# Reading a nanobody interface on a bdelloid stress-response A/B barrel protein

An arginine projects from a helix of the target, a stress-response A/B barrel domain-containing protein from Bdelloidea. In the starting model, the nanobody binder met it with aromatic rings and an aspartate, which suit a side chain that combines a long hydrocarbon stem with a positive tip.

The target sequence, which may be one domain of the protein: MLRRAVNGAQSLRHVVLFKFKDTASPADVAKIEREFRALATVKVPQVRQFESGAHVGKENLNQGFTHAFLLTFDNEQDRDTYMAHDDHKAFVKLQQGIVDNKIVLAFWSK

The starting nanobody: QVQLQESGGGLVQPGGSLRLSCAASGFTSDNAFMSWVRQAPGEGREWVSDIVARNGMTFYADSVKGRFTIARDNVKNTLYLLMDSLKSDDTAVYYCARRDVKRGKLSSDYDHWGQGTQVTVSS

This is the structural model for those sequences.
Amino acid sequence: MLRRAVNGAQSLRHVVLFKFKDTASPADVAKIEREFRALATVKVPQVRQFESGAHVGKENLNQGFTHAFLLTFDNEQDRDTYMAHDDHKAFVKLQQGIVDNKIVLAFWSK
Amino acid sequence: QVQLQESGGGLVQPGGSLRLSCAASGFTSDNAFMSWVRQAPGEGREWVSDIVARNGMTFYADSVKGRFTIARDNVKNTLYLLMDSLKSDDTAVYYCARRDVKRGKLSSDYDHWGQGTQVTVSS
């Protein structure tokens, strides 16, 4: 089955930046990465794309945020389904002991 | 049930290439990751790459990104790891593994492992 809307369609992007607690171990960070990947690529099929990575910038302008996660949705309904999903809520609860602060920015790609 | 069998390891010079294969049987293709994990002598296991069984999305550890490619042949039910630009640091036993993802639970453990195949990159 071919994908629809090769050009003219906009994607809804959902960017999450994490700043981890000073007490978070490398294993805690890896757990967040693994569980976010499972949430976005297996548990919630409405997520069209998922990318992530650790900060590699040289300018020290990241303000302590070290990890970025980019989710892509086809539409607002799919994003809303993700936000309301019980497994999303469980993942948010997991963050409370590990993540110090987060920034979430959502936008339509241009 | 699920059985995983790796092959394709060997001795290669730095800068060389190898293709690892993992034959899978008894496999259910629902909510799982198929993964490559490696273990160098005297070290713990290191995640290398994932592919999502249902939709084919791929993910790589920073140490191998741009050099390794995970792929799956659904007809042959075979997982591959194409390794290019090999370095001495890539020397390890490479395992094929499966991780089942369960809704309503946080699960990160691999539930099936192959026997491993040795990759040696000699300087």

Residues are numbered sequentially along each chain, without an antibody numbering scheme. All structures and effects on binding described here came from computation, and none was measured in an experiment.

The arginine was target R37. Binder W47, in the framework, and F59, in the second binding loop (CDR2), lay against it, while binder D50 formed a salt bridge with it. Binder F33 in CDR1 covered target R37, A38 and V42, and CDR3 reached target K43, H85 and D87. Each trial applied one or more substitutions, chosen by a script, to the best design so far, called the incumbent, and was compared with that design.

## CDR3 beside target K43 and H85

Trial 1 made K105E in CDR3, and the predicted effect was positive. Both the lysine and the glutamate formed a backbone hydrogen bond with target K43, so the direct contact was unchanged. Nearby, binder S107 gained a backbone hydrogen bond to target E35. An acidic residue may be more at home near a surface rich in lysine and arginine, or the loop may have settled differently, but no new salt bridge appeared at position 105. This variant became the incumbent.

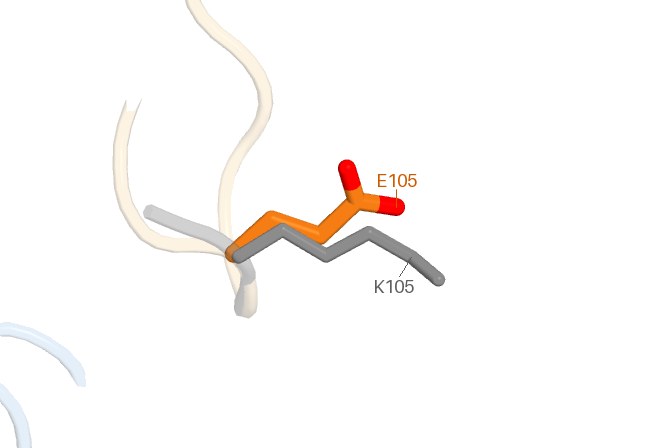
Binder substitution K105E, with the old side chain in gray and the new one in orange; target residues are blue in close-ups, though none is near enough to appear here. These views use one predicted model apiece and draw its polar contacts as dashes; some don't hold up in repeat predictions, and the text doesn't count them.

In trial 2, R103G in CDR3 had an essentially neutral predicted effect. The arginine had formed a hydrogen bond with H85 in a target loop, whereas glycine only grazed target D87. Other contacts shifted: binder R99 left target R34 for a salt bridge with E35, binder S108 gained packing and a hydrogen bond with R34, and binder S107 lost its backbone bond to E35. Either the gains offset the losses or the bond to H85 contributed little. The incumbent kept R103.

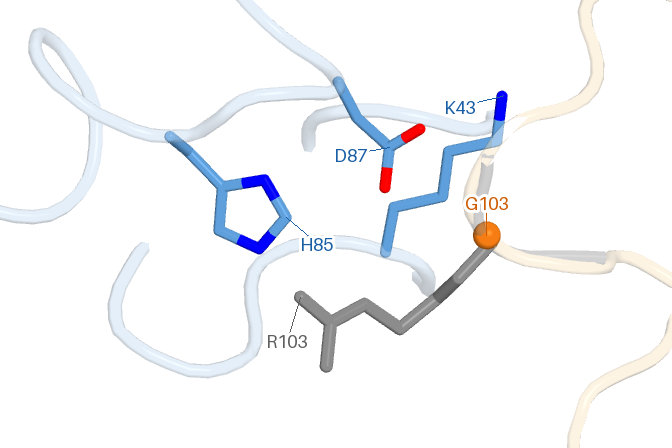
Binder substitution R103G, shown with target K43, H85 and D87.

## CDR1 and CDR3 along the helical face

Trial 3 introduced N31Y in CDR1, with no appreciable predicted effect. Asparagine had rested against target V42, and tyrosine did the same. The larger ring found no additional partner, which may be why it brought no benefit, and the substitution was not retained.

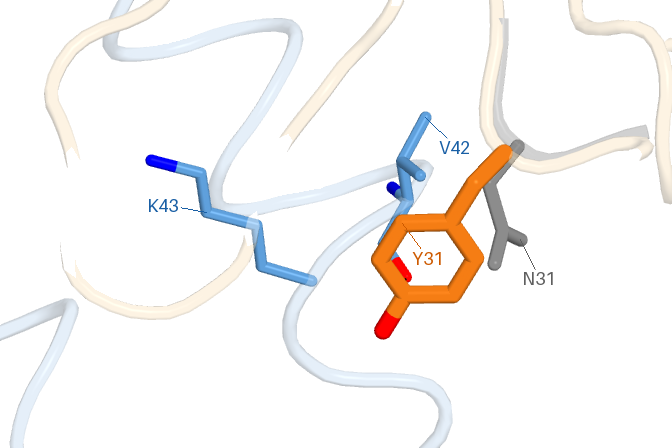
Binder substitution N31Y, shown with target V42 and K43.

The predicted effect of R99N, the CDR3 substitution in trial 4, was neutral. Binder R99 had leaned on target R34, bringing its positive charge close to both R34 and R37. Asparagine removed that like-charge pairing but scarcely reached R34, and binder F33 lost its contact with target V42. Reduced repulsion may have been balanced by reduced packing. The incumbent was unchanged.

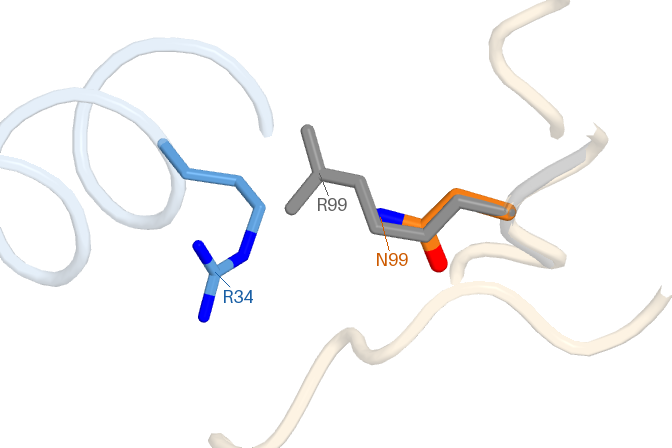
Binder substitution R99N, shown with target R34.

Trial 5 combined substitutions in CDR1 and CDR3, F33W/S108H, and the predicted effect was strongly negative. In the incumbent, F33 lay across target R37, A38 and V42, while S108 only brushed target R34. The variant could not be placed on the target with confidence, leaving no new contacts to interpret. Both side chains had grown, so crowding was a plausible cause, but the trial could not assign it to either one. The pair was discarded.

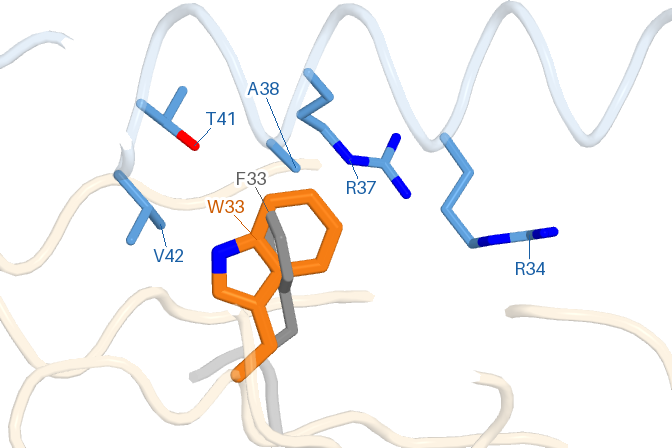
Binder substitution F33W, shown with target R34, R37, A38, T41 and V42.

For R99Y in trial 6, the predicted effect was negative. Tyrosine preserved the packing against target R34, removed the like charge and added a hydrogen bond to target E35. Those contacts looked favorable and did not explain the result, a reminder that a new hydrogen bond need not improve an interface. R99 stayed.

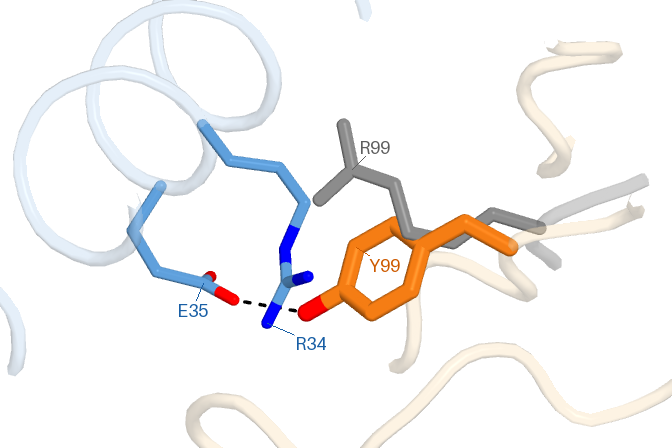
Binder substitution R99Y, shown with target R34 and E35.

## CDR3 backbone contacts with target K43 and E35

Trial 7 made E105Y/S107F in CDR3 and had a large negative predicted effect. Binder E105 had formed a backbone hydrogen bond with target K43, and binder S107 had engaged target E35 through both backbone and side-chain hydrogen bonding. With the aromatic residues in place, no reliable binding arrangement emerged. Phenylalanine lacks serine's hydroxyl, and either ring might have disturbed the loop, but their contributions could not be separated. Neither was carried forward.

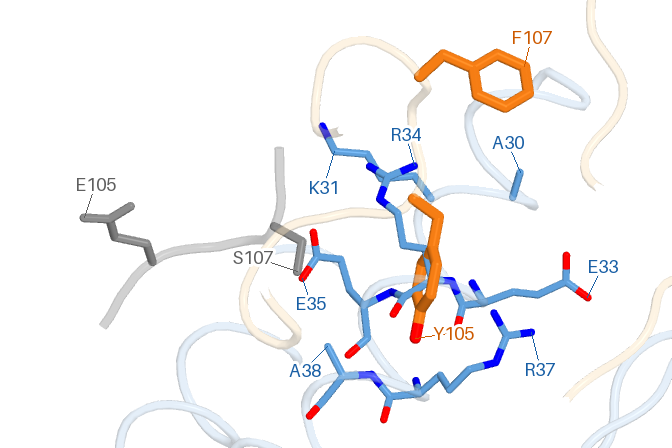
The E105Y/S107F variant laid onto the earlier design's pose, with target residues including K31, R34, E35 and R37.

Trial 8 tested E105H alone, and its predicted effect was strongly negative. Where glutamate had supported the backbone bond to target K43, histidine left the position of the whole binder uncertain. The starting lysine had made that same bond, so simple avoidance of positive charge could not account for all the variants here. One possibility is that the loop accommodated long, flexible side chains better than rings. The incumbent retained E105.

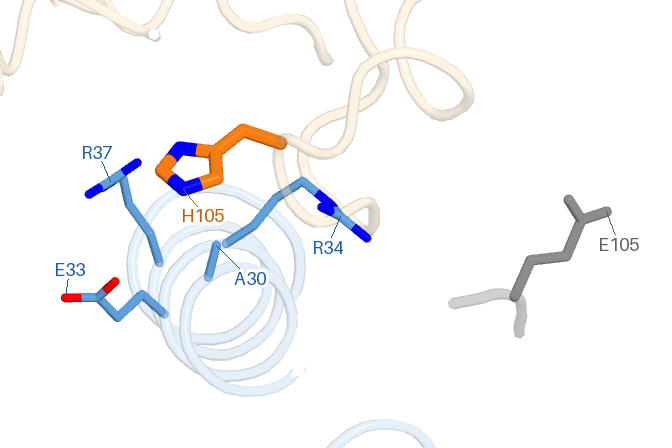
The E105H variant laid onto the earlier design's pose, with target A30, E33, R34 and R37.

## The aromatic contacts around target R37

A large negative predicted effect followed F59L, the CDR2 substitution in trial 9. Binder F59 had spanned the helical target residues R37 and T41 and the strand residue F50. The leucine variant had no dependable placement on the target. Leucine is also hydrophobic, but it lacks the broad, flat face with which phenylalanine can meet an arginine or another ring, so shape and reach probably mattered here. F59 was kept.

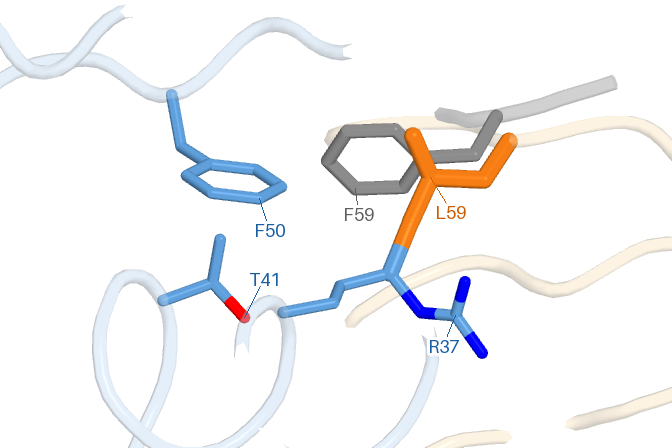
Binder substitution F59L, shown with target R37, T41 and F50.

Trial 10 made F33S in CDR1, and the predicted effect was strongly negative. The phenylalanine had covered target R37, A38 and V42, whereas the serine variant gave no trustworthy model of the complex. A small, polar side chain would be expected to leave this largely nonpolar patch poorly covered. The incumbent stood.

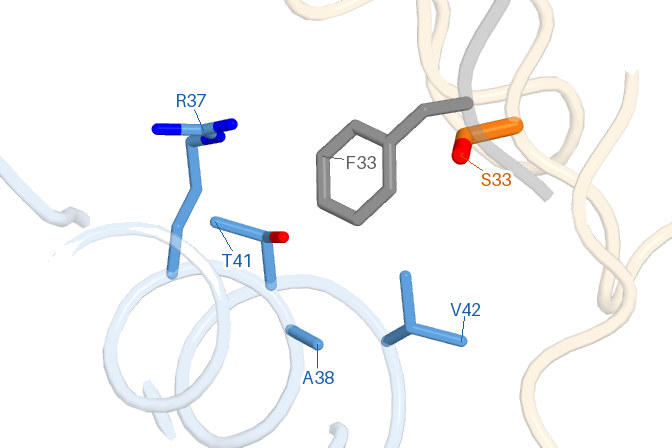
Binder substitution F33S, shown with target R37, A38, T41 and V42.

## The margins of CDR2 and CDR3

In trial 11, A53V/K102R had a positive predicted effect. Position 53 in CDR2 made no persistent target contact as either alanine or valine, and position 102 in CDR3 only skimmed target K43 as either lysine or arginine. The contacts therefore did not explain the gain. An indirect influence on loop shape was possible, though this trial alone could not say which substitution mattered. Both joined K105E in the new incumbent.

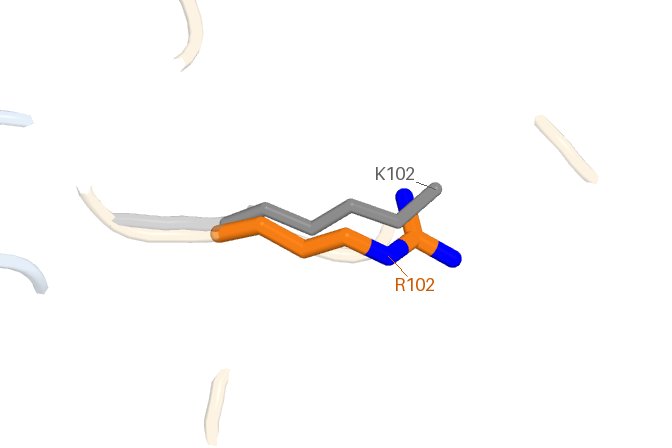
Binder substitution K102R, with no target residue near enough to be drawn.

Trial 12 placed T58K in CDR2, and the predicted effect was negligible. Neither threonine nor lysine held a steady contact with the target. Although position 58 is next to binder F59, neighbors in an extended chain often point in opposite directions, which may explain its tolerance of a longer, charged residue. The substitution was not adopted.

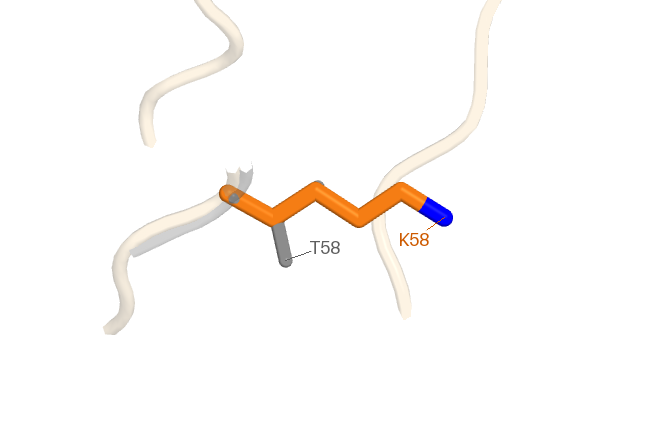
Binder substitution T58K, with no target residue close enough to appear.

R103P, in trial 13, was neutral in its predicted effect. In this incumbent, the CDR3 arginine formed a hydrogen bond with the backbone of target K43, while proline made only glancing contact with target D87. The arginine had changed partners between models, and both glycine and proline had replaced it without clear cost, suggesting that its side chain contributed little. With no gain from the change, R103 remained.

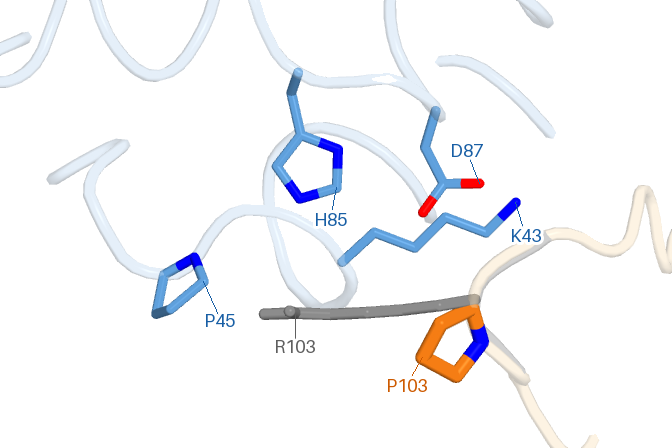
Binder substitution R103P, shown with target K43, P45, H85 and D87.

Trial 14 made the reversion R102K, with little or no predicted effect. Both residues lay at the limit of contact with target K43. Because this variant still carried A53V, it helped separate the substitutions of trial 11: the advantage survived without R102, pointing to V53 as its likelier source. Valine might have steadied CDR2 from within, although the contacts did not show this. The incumbent kept both V53 and R102.

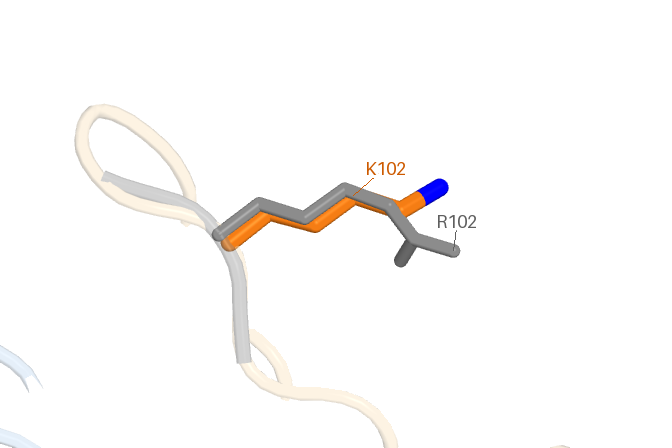
Binder substitution R102K, with no target residue within drawing range.

## The target surface from R34 to V42

For trial 15, the substitution was F33V in CDR1, and the predicted effect was large and negative. Phenylalanine's packing against target R37, A38 and V42 dwindled to a marginal contact with V42. Valine is nonpolar, like the patch it faced, but it was apparently too short to fill the space. It was rejected.

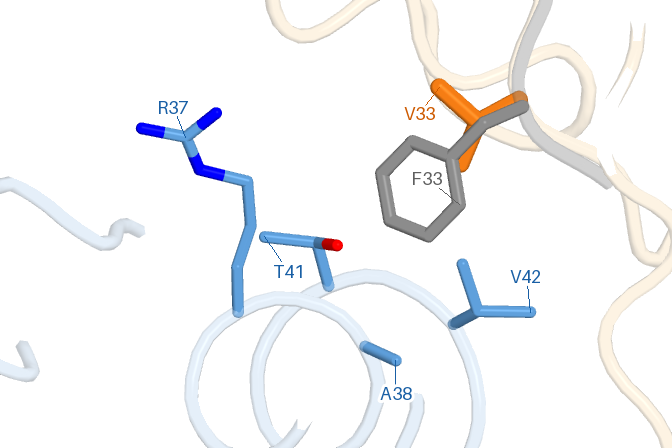
Binder substitution F33V, shown with target R37, A38, T41 and V42.

Trial 16 reversed a CDR3 charge with R99E, and the predicted effect was neutral. A salt bridge to target R34 replaced the arginine's packing on that residue and its like-charge proximity to R34 and R37. As with R99N, however, binder F33 lost contact with target V42. Better local electrostatics may have been paid for with poorer packing elsewhere. The incumbent continued with R99.

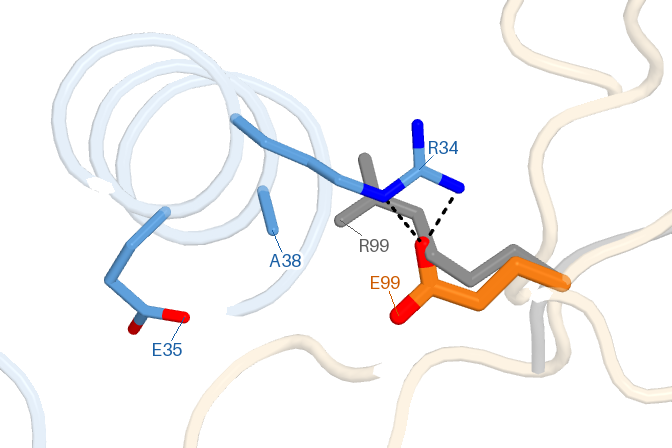
Binder substitution R99E, shown with target R34, E35 and A38.

Trial 17 made F33I in CDR1, and the predicted effect was positive. Isoleucine maintained the contacts that phenylalanine had made with target R37, A38 and V42. In addition, binder D50 now packed against target R37, binder V52 met target T41, and binder S107 gained a hydrogen bond to target K43. Isoleucine is just one carbon larger than valine, yet less bulky than phenylalanine. A reasonable inference is that it reached the patch where valine and serine fell short, while letting neighboring residues settle closer than the ring had allowed. F33I entered the incumbent.

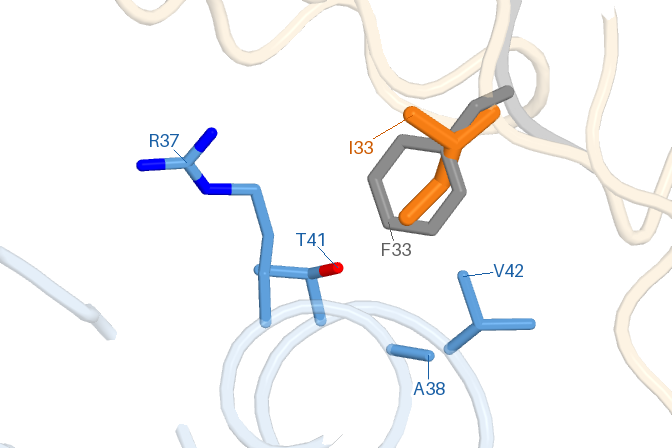
Binder substitution F33I, shown with target R37, A38, T41 and V42.

## Binder loops near target D87, K43 and T41

The predicted effect of G104F in trial 18 was negative. This CDR3 position kept its backbone hydrogen bond to target D87, and the new ring lay against target D86. Binder R103 gained a salt bridge with D87, and binder R99 gained one with target E35. However, R99 also approached the like charge of target K43 and lost its packing and hydrogen bond with target R34, while binder I33 lost contact with target R37. Glycine's small size and backbone freedom may have helped the binder sit properly, so that adding contacts at the edge disturbed those at the center. G104 was retained.

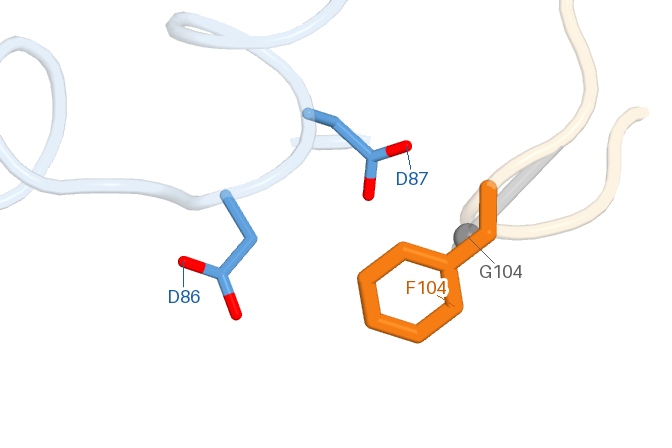
Binder substitution G104F, shown with target D86 and D87.

Trial 19 paired substitutions in CDR2 and CDR3, N55Y/E105D, with a strongly negative predicted effect. Binder N55 had hardly touched target T41, whereas tyrosine rested against R3 near the target's N terminus, as binder M57 now did too. Aspartate at position 105 preserved the backbone bond to target K43. Binder R99 gained a salt bridge with target E35, but came near K43 and lost its bond to the backbone of target R34. Binder I33 and D50 both lost their packing against target R37. That loosening may explain the outcome, though neither substitution could be singled out as the cause. The pair was not kept.

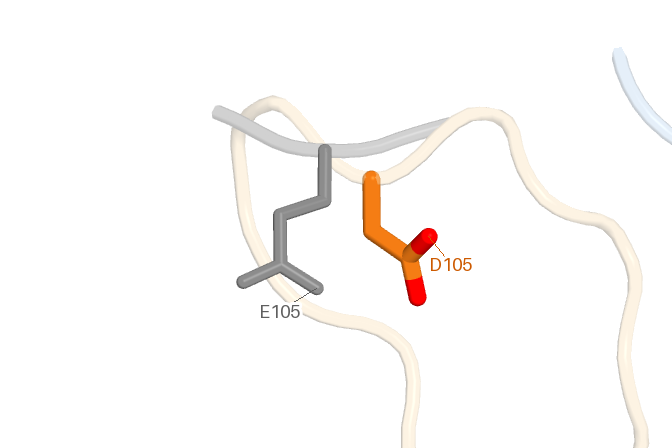
Binder substitution E105D, with no target residue near enough to be shown.

## The assembled interface

The best design overall was the incumbent from trial 17, carrying F33I/A53V/K102R/K105E. Relative to the starting nanobody, the combined predicted effect was strongly positive, and the interface was modelled with confidence.

Its sequence: QVQLQESGGGLVQPGGSLRLSCAASGFTSDNAIMSWVRQAPGEGREWVSDIVVRNGMTFYADSVKGRFTIARDNVKNTLYLLMDSLKSDDTAVYYCARRDVRRGELSSDYDHWGQGTQVTVSS

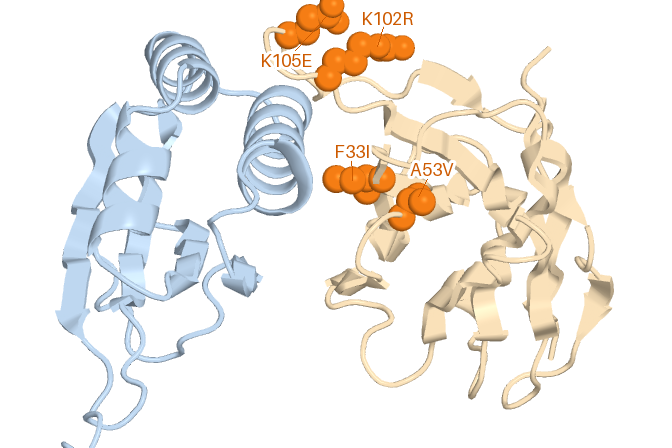
The whole final complex, with the target in pale blue, the binder in pale orange and the side chains changed by F33I/A53V/K102R/K105E as orange spheres.

## What the target asks of a binder

The predictions favored a close fit around target R37 and the adjacent A38, T41 and V42. In the best design, binder W47 and F59 supplied aromatic surfaces, D50 supplied the opposite charge to R37, and V52, M57 and V101 added nonpolar packing. Position 59 favored phenylalanine over leucine. Position 33 favored a hydrophobic side chain with sufficient reach: isoleucine did best, phenylalanine served, and valine and serine fared far worse. Binder W47, D50, V52, M57 and V101 were never varied, so their roles rested on modelled contacts alone.

In CDR3, the predictions favored glycine at 104 and glutamate at 105, with backbone hydrogen bonds to target D87 and K43 respectively. The best design also kept small, polar serines at 107 and 108 beside target E35, with binder L106 against target E35 and L94 and binder Y110 against target R34. Away from direct contact, valine at binder position 53 was probably helpful. Binder positions 31, 58, 102 and 103 tolerated the alternatives tried, and position 99 accepted asparagine or glutamate without gain.

The predictions argued against introducing rings at binder positions 99, 104 and 105. The substitutions F33W/S108H, E105Y/S107F and N55Y/E105D were also unfavorable, though they were assessed only as pairs. New salt bridges or hydrogen bonds at the edges did not reliably help, and the predictions favored designs that kept their packing around target R37 intact.